Nanobody substitutions against a HigA family antidote protein

The target is a bacterial addiction module antidote protein of the HigA family, or possibly one domain of it.

Target sequence: MIHEPLHPGEIIKELCINATGLTVTQVAKKLGVDRTTFSRLINGHAGISPEMAVRLSIALETPAAMWMNLQRDFDLYKAEKRRKKLRVEKITQAAA

Starting nanobody, numbered sequentially along the chain: EVQLVESGGGLVQPGGSLRLSCAASGRTSSLLAMGWFRQAPGQEREFVALINLILGKTDYSDSAKGRFTISRDNAKNTVYLQMNSLKPEDTGVYFCAASRKLSRNMDYWGQGTQVTVSS

The two are predicted to dock like this:
Amino acid sequence: MIHEPLHPGEIIKELCINATGLTVTQVAKKLGVDRTTFSRLINGHAGISPEMAVRLSIALETPAAMWMNLQRDFDLYKAEKRRKKLRVEKITQAAA
Amino acid sequence: EVQLVESGGGLVQPGGSLRLSCAASGRTSSLLAMGWFRQAPGQEREFVALINLILGKTDYSDSAKGRFTISRDNAKNTVYLQMNSLKPEDTGVYFCAASRKLSRNMDYWGQGTQVTVSS
Repeated sequence: MIHEPLHPGEIIKELCINATGLTVTQVAKKLGVDRTTFSRLINGHAGISPEMAVRLSIALETPAAMWMNLQRDFDLYKAEKRRKKLRVEKITQAAA
Repeated sequence: EVQLVESGGGLVQPGGSLRLSCAASGRTSSLLAMGWFRQAPGQEREFVALINLILGKTDYSDSAKGRFTISRDNAKNTVYLQMNSLKPEDTGVYFCAASRKLSRNMDYWGQGTQVTVSS
């Protein structure tokens, strides 16, 4: 059973704001993005783009892929919650 | 909720080594930190080691530095404490702990595992 993951923005907020004492404005400047872009990310209104993953990897000295994996897991969890509502048919391969 | 189960405690001679394990289960995706605390008889529980589950960074008490190593296995939600060069003053109950914040104020605690260092 996949447990509900944290939104990646909550993780970013804990690492960049709560654990450092830096303001949203200060962190946005360090990441090289405008304050609104970063605010939307940490408040769960936007996901981690590949570019943002690279920016975070530089700022926090992490692999960029780690950030994309966190976003992937969150997005897949949300999509799987709607599994029963998807109208999808099997694709079967013809015998040779 | 999160459940923490420690293992690996025991009796060891001074200078010996032990490896403690802590398996986390339940709603573990919300955890940001895991660590070890210990409590000797008649003493307050004290910090030993902490690992940031996101960044992999570690923090140690002065008494643990150089002798103990905290590590993790992300595939199994397991954290380890390798304890080398054990001394009688390391004797106590070792507790695994976990938190949804990067702090020493832990949200979840295991039942503890006994470590006894004596000749």

All structures and effects described here are computed predictions of the binding interface, not measurements.

Q: What happens when the starting nanobody receives S30->T in CDR1, with K101->F and L102->R in CDR3?

A: This candidate is predicted to bind more weakly, so the starting design remains the template. There, S30 rests on target L6, K101 lies against target E14, and L102 touches target E14 and L15 while making a backbone hydrogen bond to E14. The candidate cannot be placed reliably. Putting a charge beside the nonpolar L15 may be costly, but the three substitutions cannot be separated.

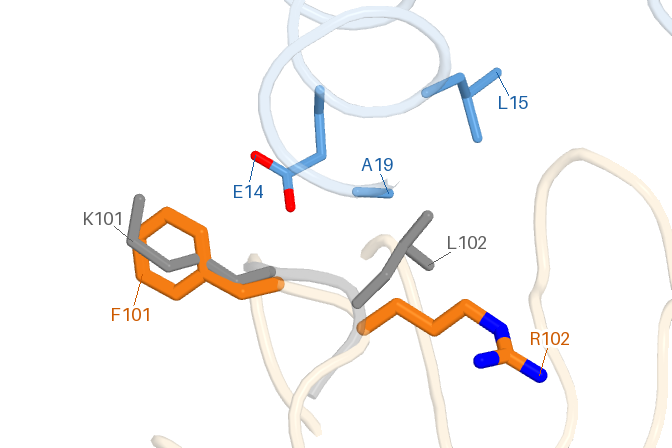
K101->F and L102->R are laid onto the earlier pose near target E14, L15 and A19, with old side chains gray, new ones orange and target residues blue. The close-ups each come from a single predicted structure, whose polar contacts are dashed; the description keeps to bonds found in a majority of the models.

Q: How do S30->W and L32->M in CDR1 fare together with I54->Y in CDR2?

A: They are expected to enhance affinity, and this candidate becomes the template. W30 keeps serine's contact with target L6, adds P5 and hydrogen bonds to the backbone of E4. M32 meets target E14 and L15, where leucine met L6, I11 and E14. Y54 extends isoleucine's contacts with target L15 and M66 to include I11 and L70. The larger rings plausibly bury more nonpolar surface, though this comparison credits no single substitution.

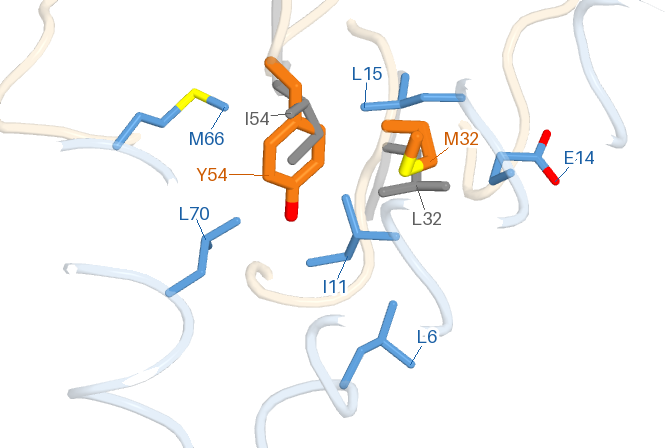
I54->Y and L32->M are shown with target L6, I11, E14, L15, M66 and L70.

Q: What does R27->N do in CDR1?

A: It is expected to reduce affinity, and the template is kept. R27 only grazes target H3, and the shorter, neutral asparagine leaves the binding geometry uncertain. So faint a contact does not explain the loss.

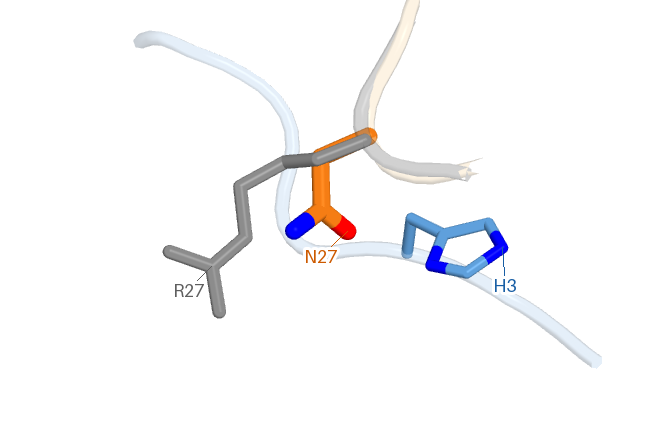
R27->N is laid onto the earlier pose beside target H3.

Q: How does S29->Y in CDR1 compare with the template?

A: The candidate is expected to be a weaker binder and is set aside. S29 hydrogen bonds to the backbone of target E4, whereas tyrosine yields no dependable model of the complex. A bulky ring may interfere with that close approach to the target's N-terminal loop.

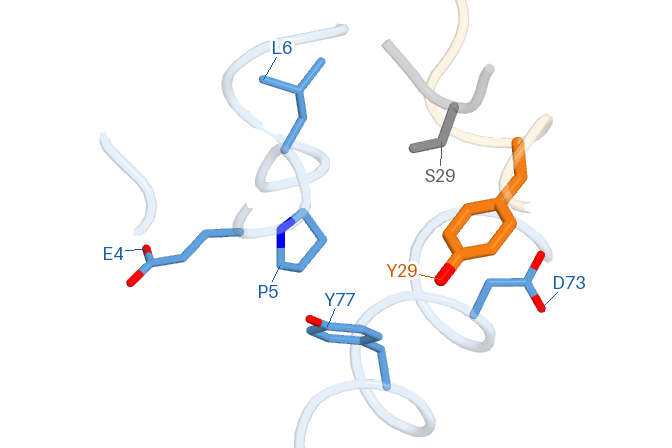
S29->Y is shown with target E4, P5, L6, D73 and Y77.

Q: What about S29->R at the same position?

A: This substitution is computed to be unfavorable, so serine stays. With arginine, the model no longer settles on a binding mode, and the hydrogen bond to target E4 cannot be confirmed. Nearby acidic residues could in principle attract it, but both results suggest that a small polar side chain fits this spot better.

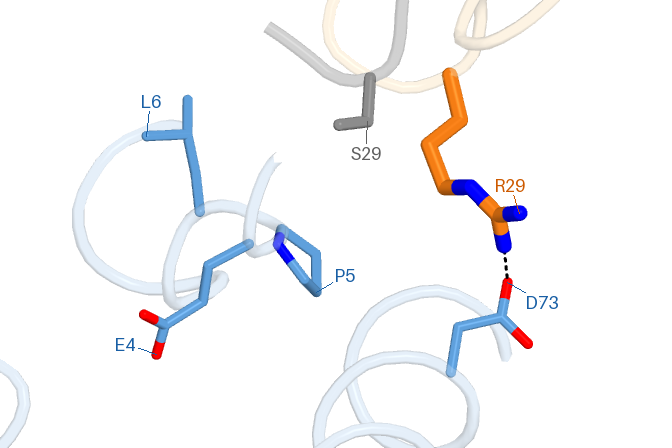
S29->R is shown with target E4, P5, L6 and D73.

Q: What is the effect of Y54->W in CDR2?

A: Weaker binding is predicted, and Y54 is retained. Tyrosine sits on a hydrophobic patch formed by target I11, L15, M66 and L70. Tryptophan is also aromatic but finds no convincing placement, perhaps because its wider double ring matches the patch poorly.

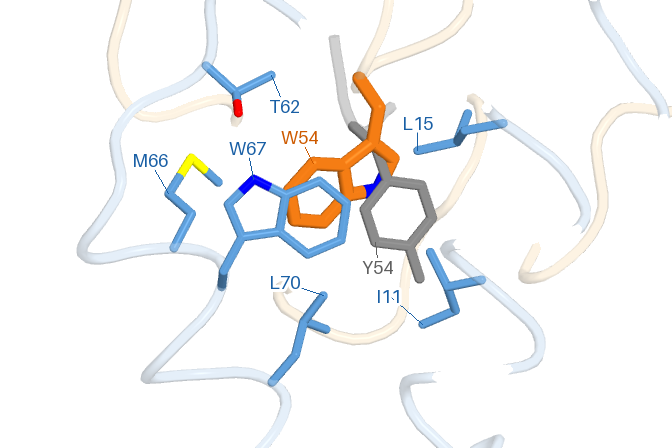
Y54->W is shown with target I11, L15, T62, M66, W67 and L70.

Q: And Y54->F?

A: It is expected to reduce affinity sharply, leaving the template unchanged. Phenylalanine should suit the same nonpolar target residues, yet the complex cannot be modelled with confidence. The only difference is tyrosine's hydroxyl, which has no identified hydrogen bond to the target, so the contacts leave this large effect unexplained.

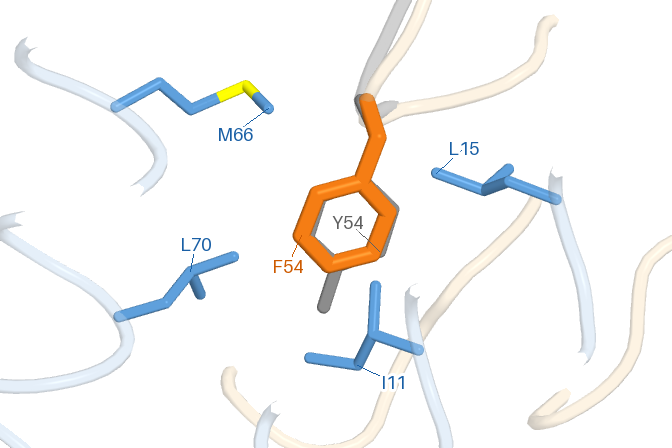
Y54->F is shown with target I11, L15, M66 and L70.

Q: What follows from L31->F in CDR1?

A: The candidate is predicted to bind more tightly and becomes the template. Neither leucine nor phenylalanine touches the target consistently here. The ring might support the loop that presents the neighboring W30 and M32, but that is only an inference.

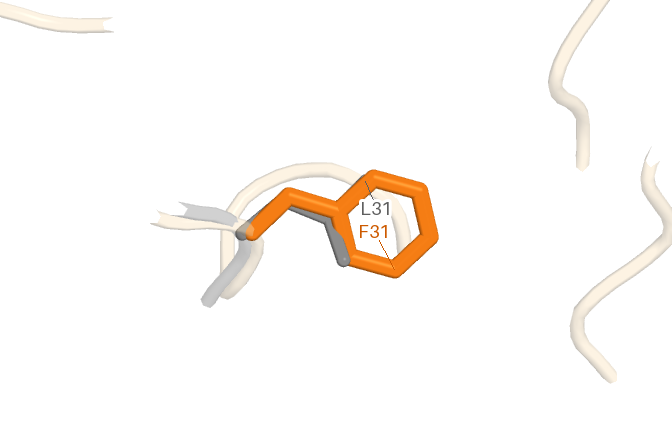
L31->F is shown, with no target residue close enough to draw.

Q: What does R27->N do with F31 in place?

A: A much weaker binder is expected, and R27 stays. In this template, arginine lies against target H3 rather than merely grazing it, and asparagine again gives no trustworthy arrangement. The fuller contact may be why shortening the side chain now costs more.

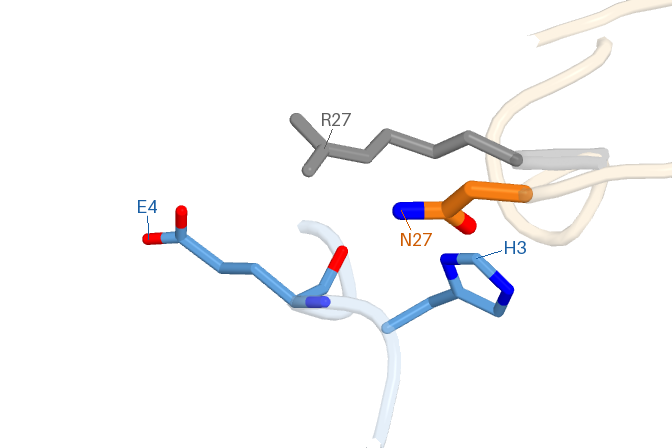
R27->N is laid onto the earlier pose near target H3 and E4.

Q: How does W30->S, which restores the starting residue in CDR1, perform?

A: It is computed to be unfavorable, so tryptophan is kept. W30 covers target E4, P5 and L6 and hydrogen bonds to the E4 backbone, while serine retains only the L6 contact. This isolates a contribution from position 30, probably the ability of a large side chain to reach along the target's loop.

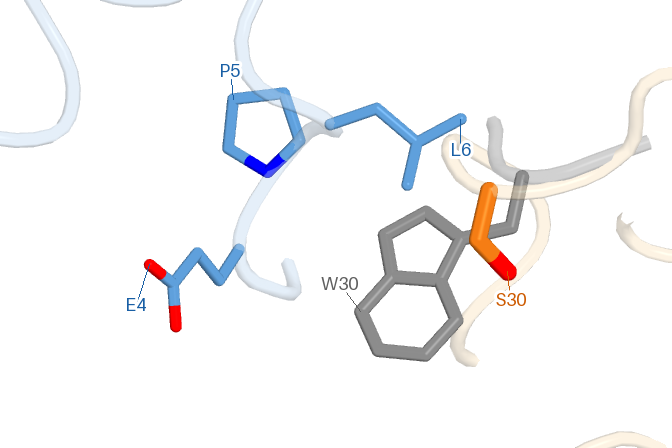
W30->S is shown with target E4, P5 and L6.

Q: What happens with S29->G and M32->I in CDR1, plus Y54->M in CDR2?

A: The combination is predicted to bind far more weakly and is dropped. In the template, S29 brushes target H3, E4 and P5, M32 meets E14 and L15, and Y54 covers I11, M66 and L70. No reliable complex emerges for the candidate. Glycine's flexibility, isoleucine's branching and the loss of the ring could each contribute.

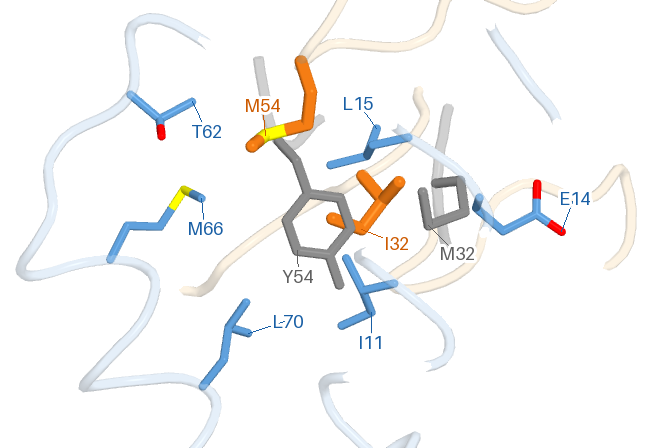
Y54->M and M32->I are shown with target I11, E14, L15, T62, M66 and L70.

Q: What is the result of W30->R?

A: Predicted affinity is about the same, and the template keeps W30. Arginine gives up the contacts with target E4 and P5, including the hydrogen bond, but still lies on L6 and forms a salt bridge with target E10. The charge pair appears to offset the lost packing, something the short serine could not do.

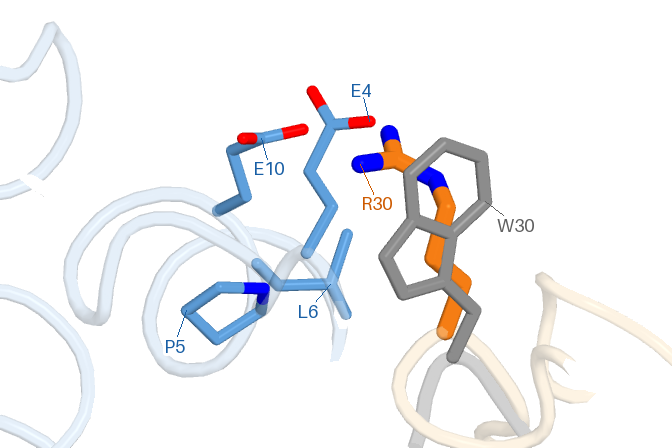
W30->R is shown with target E4, P5, L6 and E10.

Q: How does M32->L in CDR1 fare with K101->S and L102->F in CDR3?

A: Affinity is expected to fall steeply, so none of these is carried forward. All three template residues touch target E14. M32 and L102 also meet L15, and L102 reaches A19 and makes its backbone hydrogen bond to E14. The candidate's position on the target is unresolved. Reshaping so much around one helix may spoil the fit, though no single substitution can be blamed.

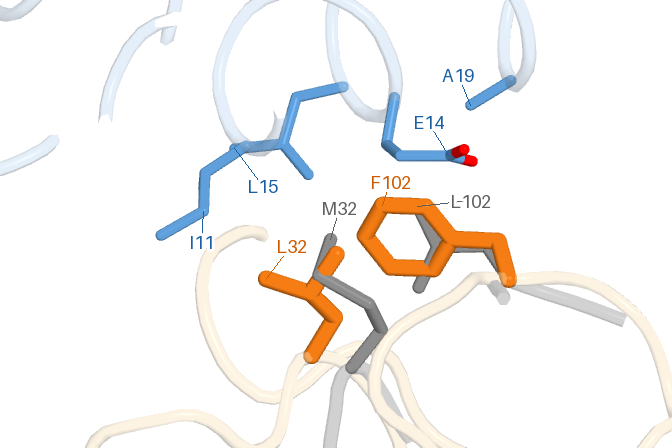
L102->F and M32->L are shown with target I11, E14, L15 and A19.

Q: What do S29->L and W30->S in CDR1 do together with K101->R in CDR3?

A: This candidate is expected to be a weaker binder, and the template stands. L29 rests on target P5, which serine only brushed, and R101 contacts target E14 as lysine did. S30, however, loses tryptophan's hold on target E4 and P5 and scarcely reaches L6. Since W30->S alone is also unfavorable, it may account for much of the decline.

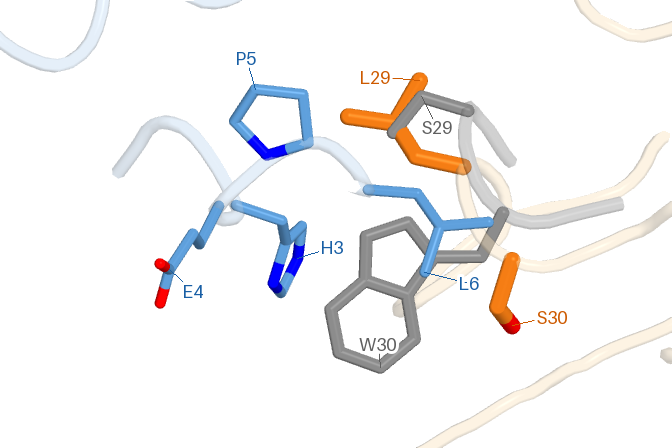
S29->L and W30->S are shown with target H3, E4, P5 and L6.

Q: What does G26->L do in CDR1?

A: It is expected to enhance affinity greatly, making this candidate the template. G26 grazes target H3 and L26 has no lasting target contact, but the nanobody shifts. R27 trades target H3 for a salt bridge with D73, and S29 gains a backbone-to-backbone hydrogen bond with target L6. W30 gains target H3 and leaves L6, while L102 loses target A19. Leucine restricts the backbone more than glycine does, so it may act by reshaping CDR1.

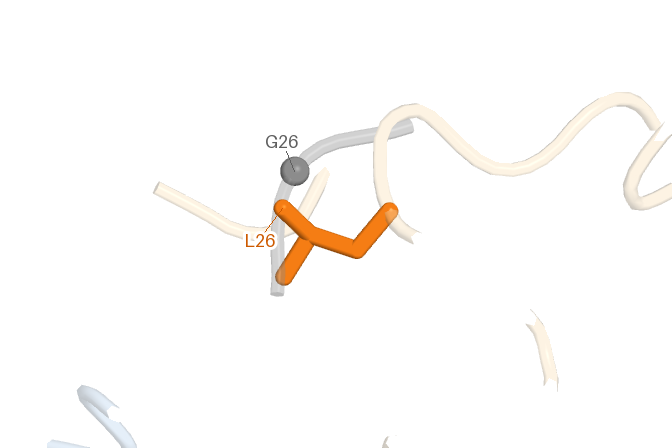
G26->L is shown with the old binder laid onto the new pose and no target residue close enough to draw.

Q: What comes of N52->G, Y54->R and L55->D in CDR2?

A: Much weaker binding is predicted, and the template is retained. N52 lightly touches target L15, L55 rests against it, and Y54 covers target I11, M66 and L70. The candidate has no well-defined binding mode. Two new charges facing a hydrophobic patch are a likely cause, although their effects cannot be separated from glycine's.

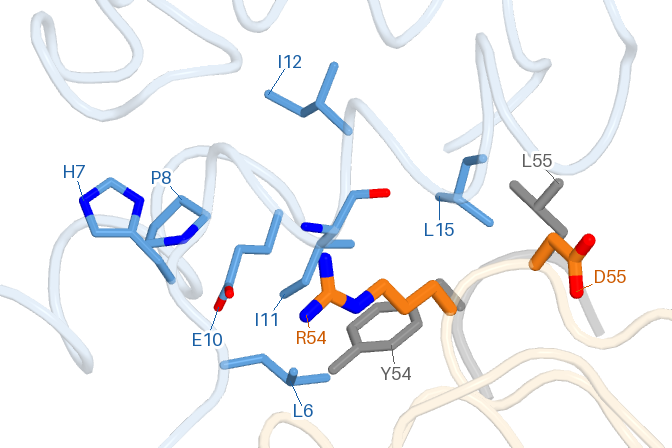
Y54->R and L55->D are laid onto the earlier pose near target L6, E10, I11, I12 and L15.

The best design overall carries G26->L, S30->W, L31->F, L32->M and I54->Y. It is predicted to bind far more tightly than the starting nanobody, with moderate confidence in the modelled interface.

Final sequence: EVQLVESGGGLVQPGGSLRLSCAASLRTSWFMAMGWFRQAPGQEREFVALINLYLGKTDYSDSAKGRFTISRDNAKNTVYLQMNSLKPEDTGVYFCAASRKLSRNMDYWGQGTQVTVSS

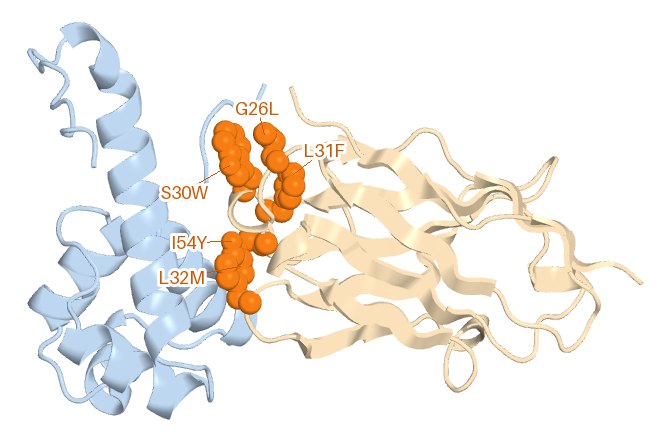
The final complex is shown with the target pale blue, the binder pale orange and side chains that differ from the start as orange spheres.

Against this target, the predictions favor a binder that grips both the N-terminal loop and the hydrophobic helical patch. At the loop, binder position 30 benefits from reach: tryptophan covers target I2 through P5 and Y77, and arginine did about as well in an earlier template. A small serine at 29 bonds through its backbone to target L6, and the long, positive R27 pairs with target D73. Binder V2, R100 and Y108, which were never varied, gather around target I2.

On the helices, the predictions favor tyrosine at binder position 54, against target I11, M66 and L70. Nonpolar M32, L55 and L102 complete the contacts around target E14 and L15, although these positions were varied only in combinations. Leucine at 26 and phenylalanine at 31 are also favored, apparently for indirect reasons.

The predictions argue against asparagine at binder position 27, tyrosine or arginine at 29, serine at 30, and other aromatic residues at 54. More tentatively, they discourage placing charges against the hydrophobic patch or changing several residues around target E14 at once.